Designing a nanobody against a HicA family toxin

The target is a HicA family toxin of a type II toxin-antitoxin system from Actinomycetota, possibly a single domain of it: MRKDVREFIRRLDAAGLSVEATPGHYRVLRDGKPLRRPNGMPFMLPFSPDTVRWRRAAIVDLRKLGVDI

The starting binder is this nanobody (VHH): QVQLVESGGGLVQAGGSLRLSCAASESISRFYRMGWFRQAPGPEREFVATIRILFGFTYYRNSVKGRFTISRDNAKNTVYLQMNNMKPEDTAVYYCAASTTPTISDPSRYAYWGQGTQVTVSS

In silico complex, binder last:
Amino acid sequence: MRKDVREFIRRLDAAGLSVEATPGHYRVLRDGKPLRRPNGMPFMLPFSPDTVRWRRAAIVDLRKLGVDI
Amino acid sequence: QVQLVESGGGLVQAGGSLRLSCAASESISRFYRMGWFRQAPGPEREFVATIRILFGFTYYRNSVKGRFTISRDNAKNTVYLQMNNMKPEDTAVYYCAASTTPTISDPSRYAYWGQGTQVTVSS
Repeated sequence: MRKDVREFIRRLDAAGLSVEATPGHYRVLRDGKPLRRPNGMPFMLPFSPDTVRWRRAAIVDLRKLGVDI
Repeated sequence: QVQLVESGGGLVQAGGSLRLSCAASESISRFYRMGWFRQAPGPEREFVATIRILFGFTYYRNSVKGRFTISRDNAKNTVYLQMNNMKPEDTAVYYCAASTTPTISDPSRYAYWGQGTQVTVSS
């Protein structure tokens, strides 16, 4: 796992969110239920993202969902 | 039924080290967290350390950071607490605990508990 993906998953864990592995991605959960982005799509994190934009987008969406991150 | 069995407790001089083990009767991968709590004379169990089993993220009570290290060995279904530079205030019964929830330090959210092992730190 890339260091930046691992560190972001650690930040989710500290904020009370959990993740589970799926083929190619991590699925984010809140209160045991799959979390959805504000646009309705499943909240997924890639195993090996090609850009740094994935984290900024995820943080923006988490803040819209009320997560203190 | 899941059983947690602690070992490694005992008497140690201040500044010394002990390593606690917690063996689970089932695969620890079923748990979200496993961790350690302690109880000195008094009613409350105090959070010490916990580990996120899948990813290995660790969290510590502030008073033990830098001195204690929690780790896991999934192949042995065991969690460890390495306690270094021990102080008399570390004297307590240490309990292994496990949770299927993402709780960190709330003992009421840990559903599985061991019997405890006494750790005594002499001056």

Residues are numbered sequentially along each chain, without an antibody numbering scheme. The site on the target takes in helical residues Arg6, Ile9, Arg10, Asp13 and Ala14, strand residues Ser18, Val19 and Tyr26, and loop residues Met1, Gly16 and Leu17. The starting binder meets it with Tyr32 and Arg33 from CDR1 and with Arg52, Phe55, Phe57 and Tyr59 from CDR2.

All structures and binding outcomes here are computed predictions, and none is measured. Each design makes one replacement in the current lead, the best design up to that point, and is compared with it.

The first design has asparagine in place of Arg52, a CDR2 residue that hydrogen-bonds to the backbone of the target's Val19. Predicted binding goes up, and this becomes the current lead. Asn52 gives up Val19 and instead hydrogen-bonds to and packs against the target's Asp13. Elsewhere, the binder's Arg33 gains a hydrogen bond to the Asp13 backbone, and its Pro102 settles against the target's Leu17. A short, neutral amide probably fits beside Asp13 more easily than a long arginine, letting the neighboring loops close in.

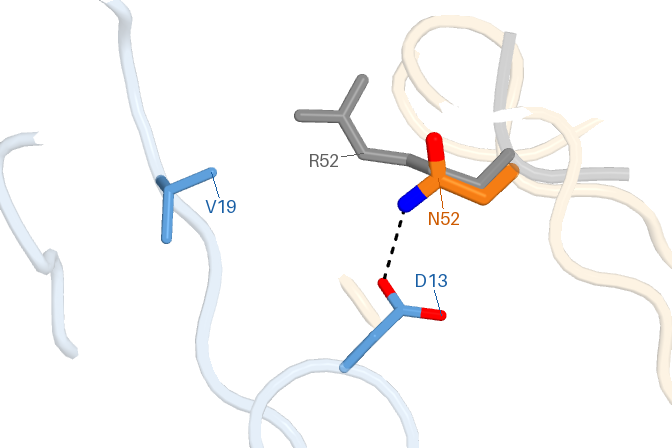
Asparagine in place of Arg52 near the target's Asp13 and Val19, with the old side chain in gray, the new one in orange and target residues in blue. Throughout, dashed lines are the polar contacts of just the one model drawn; the text goes by what most predictions agree on, which may be fewer bonds.

The next design puts valine in place of Phe55. This CDR2 ring rests on the target's Met1, Ile9, Val19 and Tyr26, while its backbone hydrogen-bonds to Arg6. The replacement seems to hurt predicted binding badly. No reliable bound arrangement emerges, so there are no new contacts to read. Valine is hydrophobic too, but is probably too short to span a patch that draws on helix, strand and loop.

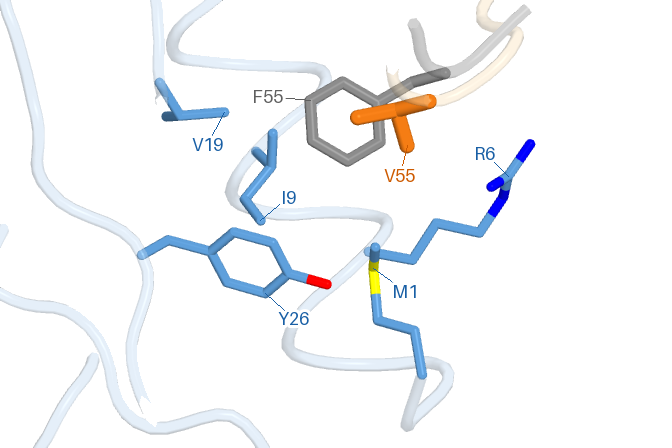
Valine in place of Phe55, with the target's Met1, Arg6, Ile9, Val19 and Tyr26.

Tyrosine goes in place of Phe57, the CDR2 residue lying along the target helix against Arg6, Ile9, Arg10 and Asp13. The predicted consequence for complex formation is a large loss, and the model cannot place the binder with confidence. Tyrosine adds only a hydroxyl, which suggests that the ring sits where extra length or polarity is costly.

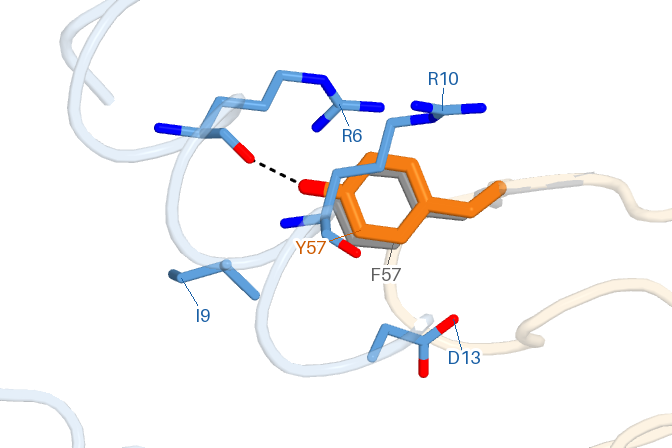
Tyrosine in place of Phe57, with the target's Arg6, Ile9, Arg10 and Asp13.

In CDR3, arginine goes in place of Pro102, which packs against the target's Gly16 and Leu17. This variant is expected to bind the target more loosely. Arg102 keeps that packing and adds a hydrogen bond to the Gly16 backbone. The binder's Tyr32 also gains one to the Leu17 backbone, but its Phe55 loses touch with the target's Tyr26. The long, charged side chain may shift the binder enough to disturb the hydrophobic patch, at a cost the new bonds do not repay.

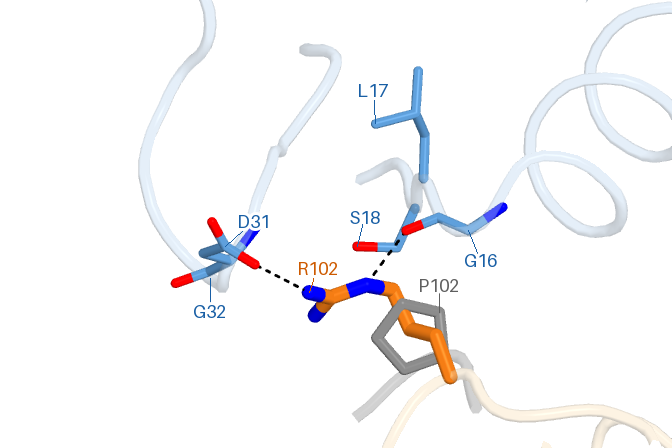
Arginine in place of Pro102, with the target's Gly16, Leu17, Ser18, Asp31 and Gly32.

Another design has asparagine in place of Phe57, the ring against the target's Arg6, Ile9, Arg10 and Asp13. In the prediction, the target is engaged far worse than by the current lead, and no convincing complex forms. A small polar amide presumably cannot cover Ile9 and the aliphatic stems of the target's arginines as a flat ring does.

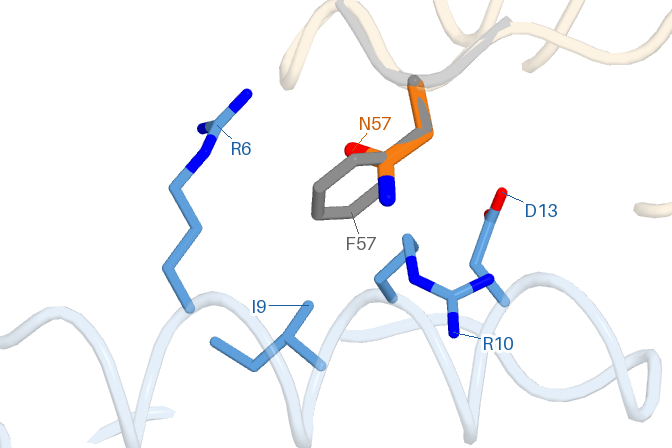
Asparagine in place of Phe57, laid onto the earlier design's pose, with the target's Arg6, Ile9, Arg10 and Asp13.

In CDR1, asparagine goes in place of Tyr32, which hydrogen-bonds to the target's Asp13 and packs on Ser18. The computed effect on binding is favorable, and the design becomes the current lead, carrying Asn32 along with Asn52. The new side chain only grazes Asp13 and Ser18, so its contacts do not explain the gain. One possibility is that the bulky ring crowds this edge of the interface.

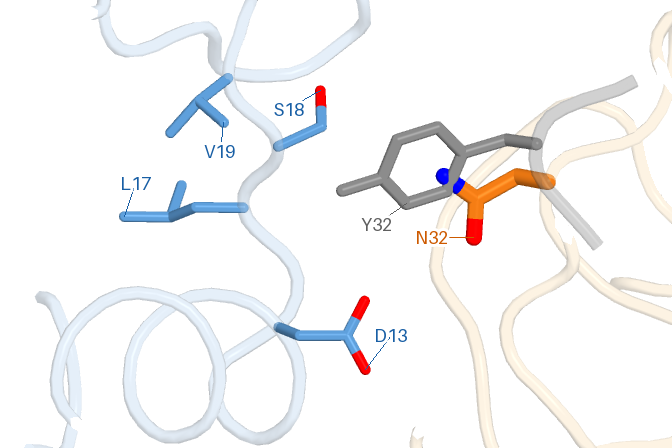
Asparagine in place of Tyr32, with the target's Asp13, Leu17, Ser18 and Val19.

Leucine is tried in place of Phe57, which still lies on the target helix from Arg6 to Asp13. Predicted binding drops steeply, and the binder finds no dependable position on the target. Since leucine is nonpolar, hydrophobicity alone appears insufficient here. A branched side chain probably cannot reproduce the broad, flat face of phenylalanine.

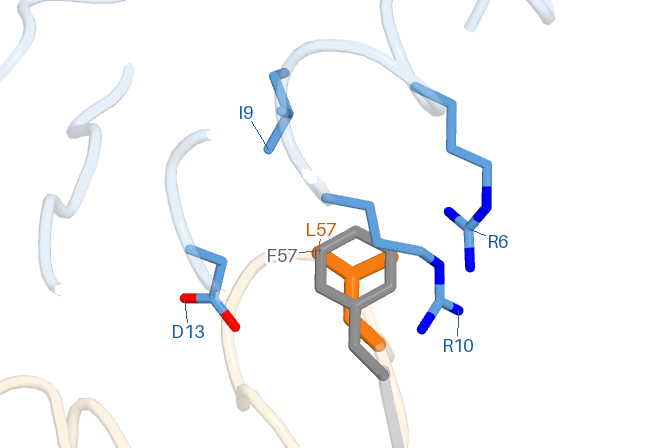
Leucine in place of Phe57, with the target's Arg6, Ile9, Arg10 and Asp13.

The next design has leucine in place of Asn32, which lightly brushes the target's Asp13 and Ser18. The replacement seems to do little to predicted binding, and the current lead keeps Asn32. Leu32 makes only glancing contact with Ser18, and the binder's Pro102 loses its packing on the target's Leu17. With polar and nonpolar side chains of similar size faring alike, the earlier gain more likely comes from removing tyrosine than from anything specific to the amide.

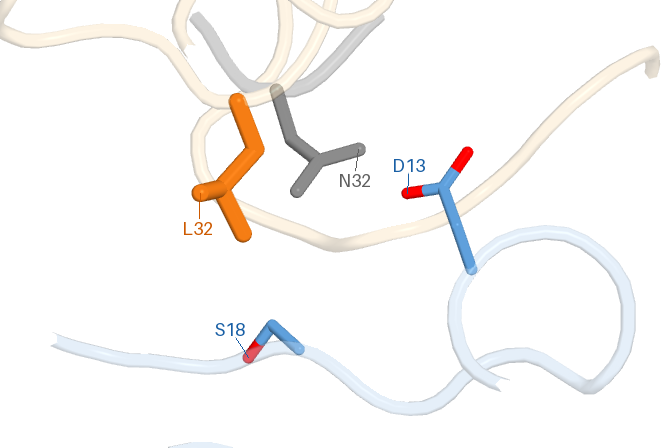
Leucine in place of Asn32, with the target's Asp13 and Ser18.

In CDR3, tyrosine goes in place of Ile104, which just reaches the target's Ala14. For complex formation, the prediction is a loss. Tyr104 makes no lasting contact with the target. The old contact is faint and explains little by itself, but a compact nonpolar side chain may fit beside alanine, or support the loop, better than a large ring.

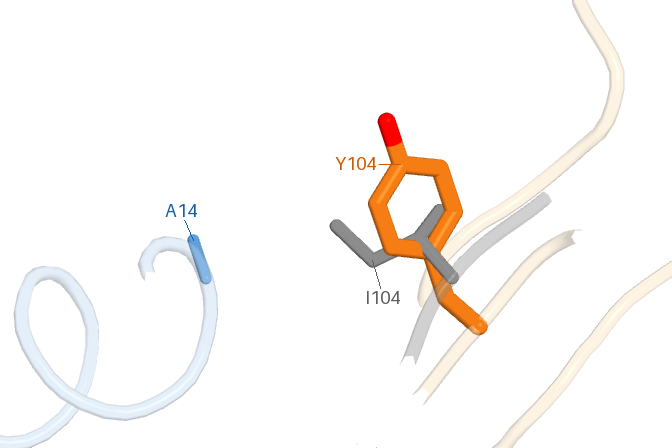
Tyrosine in place of Ile104, with the target's Ala14.

Leucine then goes in place of Pro102, which rests against the target's Gly16 and Leu17. This variant is expected to bind about as before, so proline stays in the current lead. Leu102 keeps the same packing and extends it to Ser18, with no evident benefit. Proline's rigid ring thus seems dispensable, and the contrast with arginine suggests that an uncharged side chain of modest size suits this target loop.

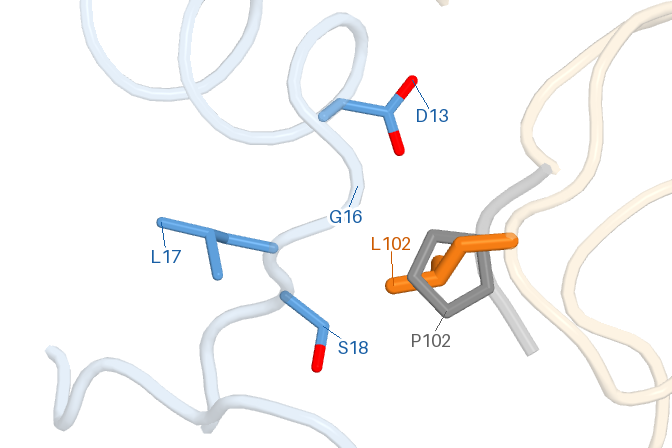
Leucine in place of Pro102, with the target's Asp13, Gly16, Leu17 and Ser18.

Back in CDR2, lysine goes in place of Tyr59, which hydrogen-bonds to the target's Asp13 and to the backbone of Ala14, and also packs on Ala14. The target is predicted to be engaged far worse than by the current lead, and the model yields no trustworthy complex. Lysine could in principle pair with Asp13, but its flexible chain is probably a poor substitute for a rigid ring that both packs and holds a hydroxyl in position.

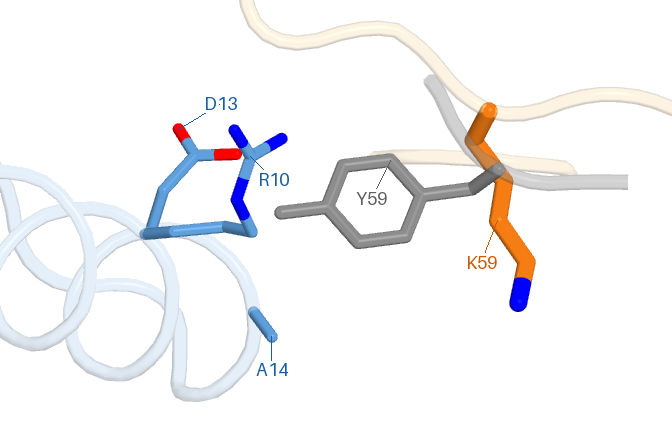
Lysine in place of Tyr59, with the target's Arg10, Asp13 and Ala14.

The next design has glycine in place of Arg33, the CDR1 residue that forms a salt bridge with the target's Asp13 and hydrogen-bonds to its backbone. The modeled effect on binding is unfavorable. Gly33 has no side chain and keeps no stable contact with the target. The likely cost is the loss of a positive partner for the carboxylate, perhaps along with a looser loop.

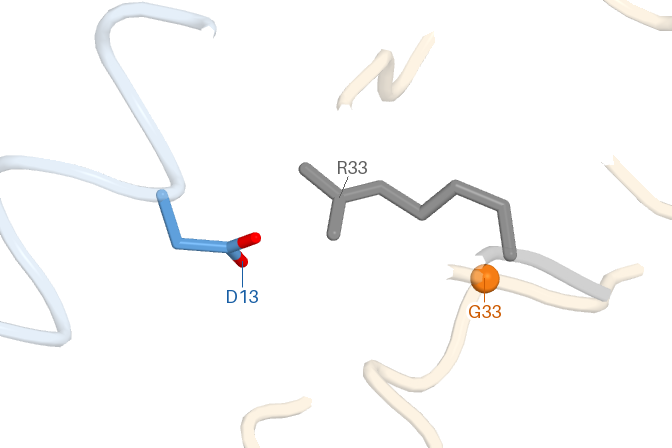
Glycine in place of Arg33, with the target's Asp13.

Glutamine goes in place of Leu54, a CDR2 residue with no consistent target contact. Predicted binding rises, and Gln54 joins Asn32 and Asn52 in the current lead. The glutamine only skims the target's Val19, too little to account for the gain. A polar side chain may simply be more comfortable than leucine at a rim position that probably stays partly in water.

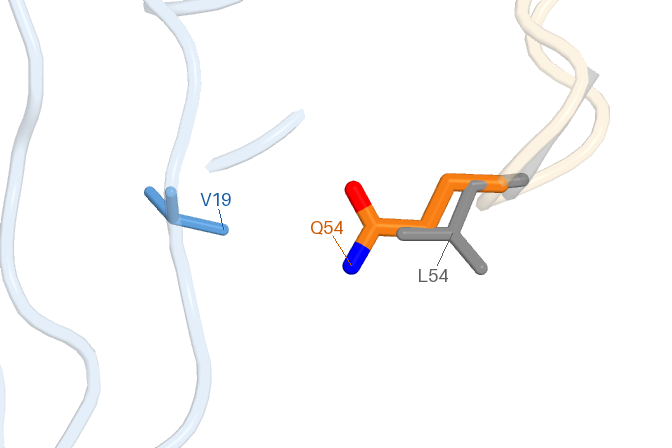
Glutamine in place of Leu54, with the target's Val19.

Lysine is tried in place of Arg33, which still holds the target's Asp13 through a salt bridge and a backbone hydrogen bond. The replacement seems to help predicted binding, and Lys33 is carried into the current lead. It keeps the salt bridge and drops the backbone bond. Read alongside glycine, this suggests that the positive charge is what matters. The slimmer lysine may fit better where the binder's Asn52 and Tyr59 also converge on Asp13.

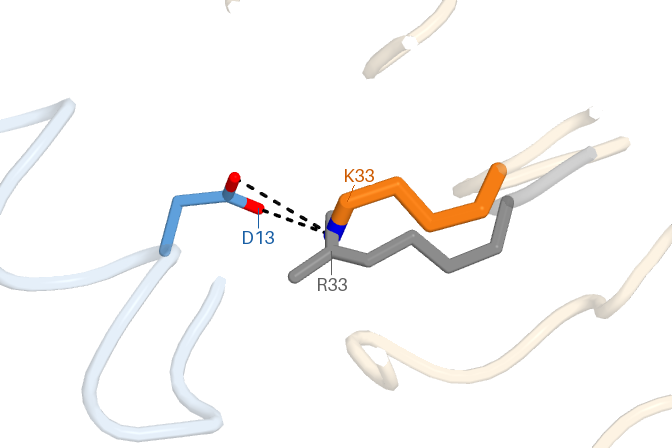
Lysine in place of Arg33, with the target's Asp13.

Tryptophan goes in place of Phe57, which continues to pack on the target's Arg6, Ile9, Arg10 and Asp13. The computed consequence for the complex is a large loss. Trp57 touches the same helix residues, but the binder's Phe55 loses its packing on the target's Tyr26. The larger ring system may nudge CDR2 out of its seat, so size appears to matter here as well as aromatic character.

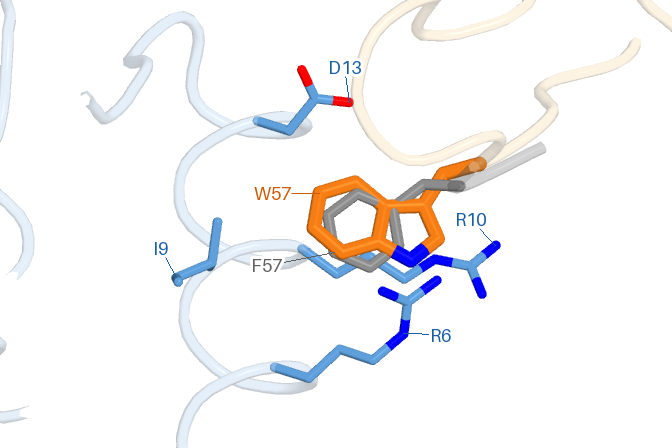
Tryptophan in place of Phe57, with the target's Arg6, Ile9, Arg10 and Asp13.

Aspartate goes in place of Ile104, which in the current lead packs against the target's Ala14. This variant is predicted to bind more loosely. Asp104 has no persistent contact with the target, although the binder's Pro102 picks up packing on Ser18. A carboxylate is a poor match for alanine's methyl group. Tyrosine and aspartate both lose this contact, which points to a preference for a compact hydrophobic residue.

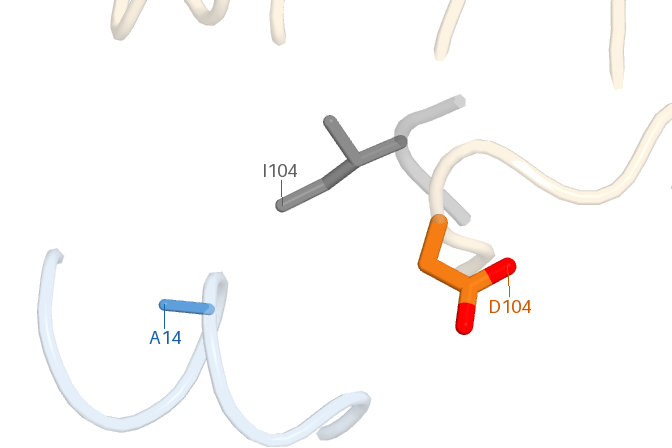
Aspartate in place of Ile104, with the target's Ala14.

Tyrosine in place of Phe57 is tried again, now in a binder that also carries Asn32, Lys33 and Gln54. The old ring lies against the target's Arg6, Ile9, Arg10 and Asp13. In the model, the target is engaged worse than by the current lead, though the loss is smaller than on the earlier occasion. This time a bound arrangement is resolved, with Tyr57 keeping the packing and adding hydrogen bonds to the backbones of Arg6 and Arg10. These contacts do not explain the loss. Possibly, fitting the hydroxyl against the helix and stripping it of water costs more than the bonds return.

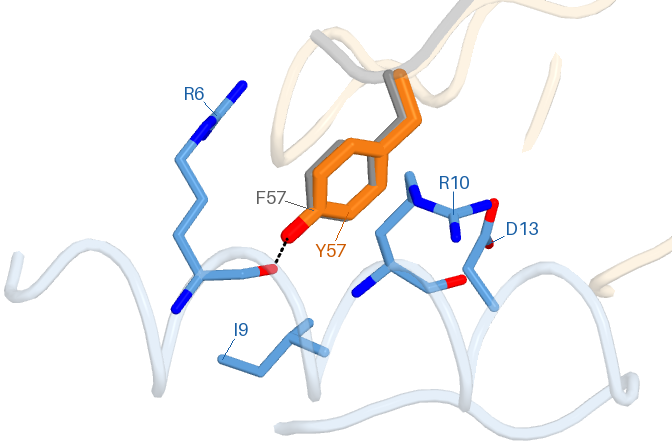
Tyrosine in place of Phe57 in the later binder, with the target's Arg6, Ile9, Arg10 and Asp13.

The best design overall has asparagine in place of Tyr32, lysine in place of Arg33, asparagine in place of Arg52 and glutamine in place of Leu54. It is predicted to bind far better than the starting nanobody, and its interface is modeled with confidence.

Its sequence is: QVQLVESGGGLVQAGGSLRLSCAASESISRFNKMGWFRQAPGPEREFVATINIQFGFTYYRNSVKGRFTISRDNAKNTVYLQMNNMKPEDTAVYYCAASTTPTISDPSRYAYWGQGTQVTVSS

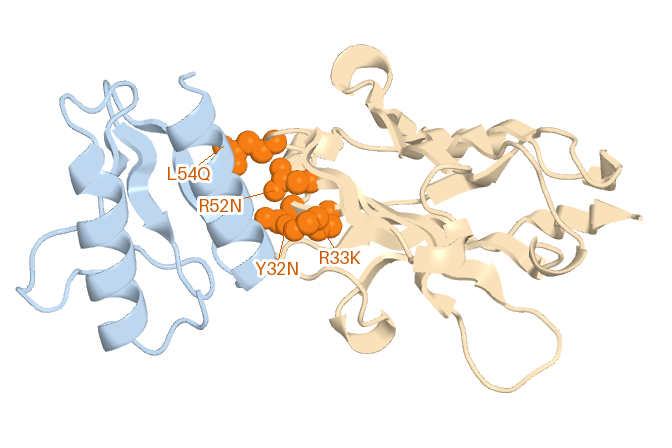
The whole final complex, with the target in pale blue, the binder in pale orange and the side chains that differ from the start as orange spheres.

The predictions favor a binder built around the aromatic residues of CDR2. Phe55 covers the target's Met1, Ile9, Val19 and Tyr26, where valine is a poor substitute. Phe57 lies along the target helix, and phenylalanine is preferred there over tyrosine, tryptophan, leucine and asparagine. The polar focus is the target's Asp13, which is best served by a positive charge at binder position 33, with lysine ahead of arginine, a short amide at 52 and tyrosine at 59.

Around this core, the predictions favor modest side chains on the binder: proline or leucine at 102 against the target's Gly16 and Leu17, isoleucine at 104 against Ala14, a residue smaller than tyrosine at 32 and polar glutamine at 54. They argue against shrinking Phe55, altering Phe57, trading Tyr59 for lysine, removing the side chain at 33, or placing arginine at 102 or tyrosine or aspartate at 104. Added hydrogen bonds are no guarantee of better predicted binding here, especially when the packing of the phenylalanines is disturbed.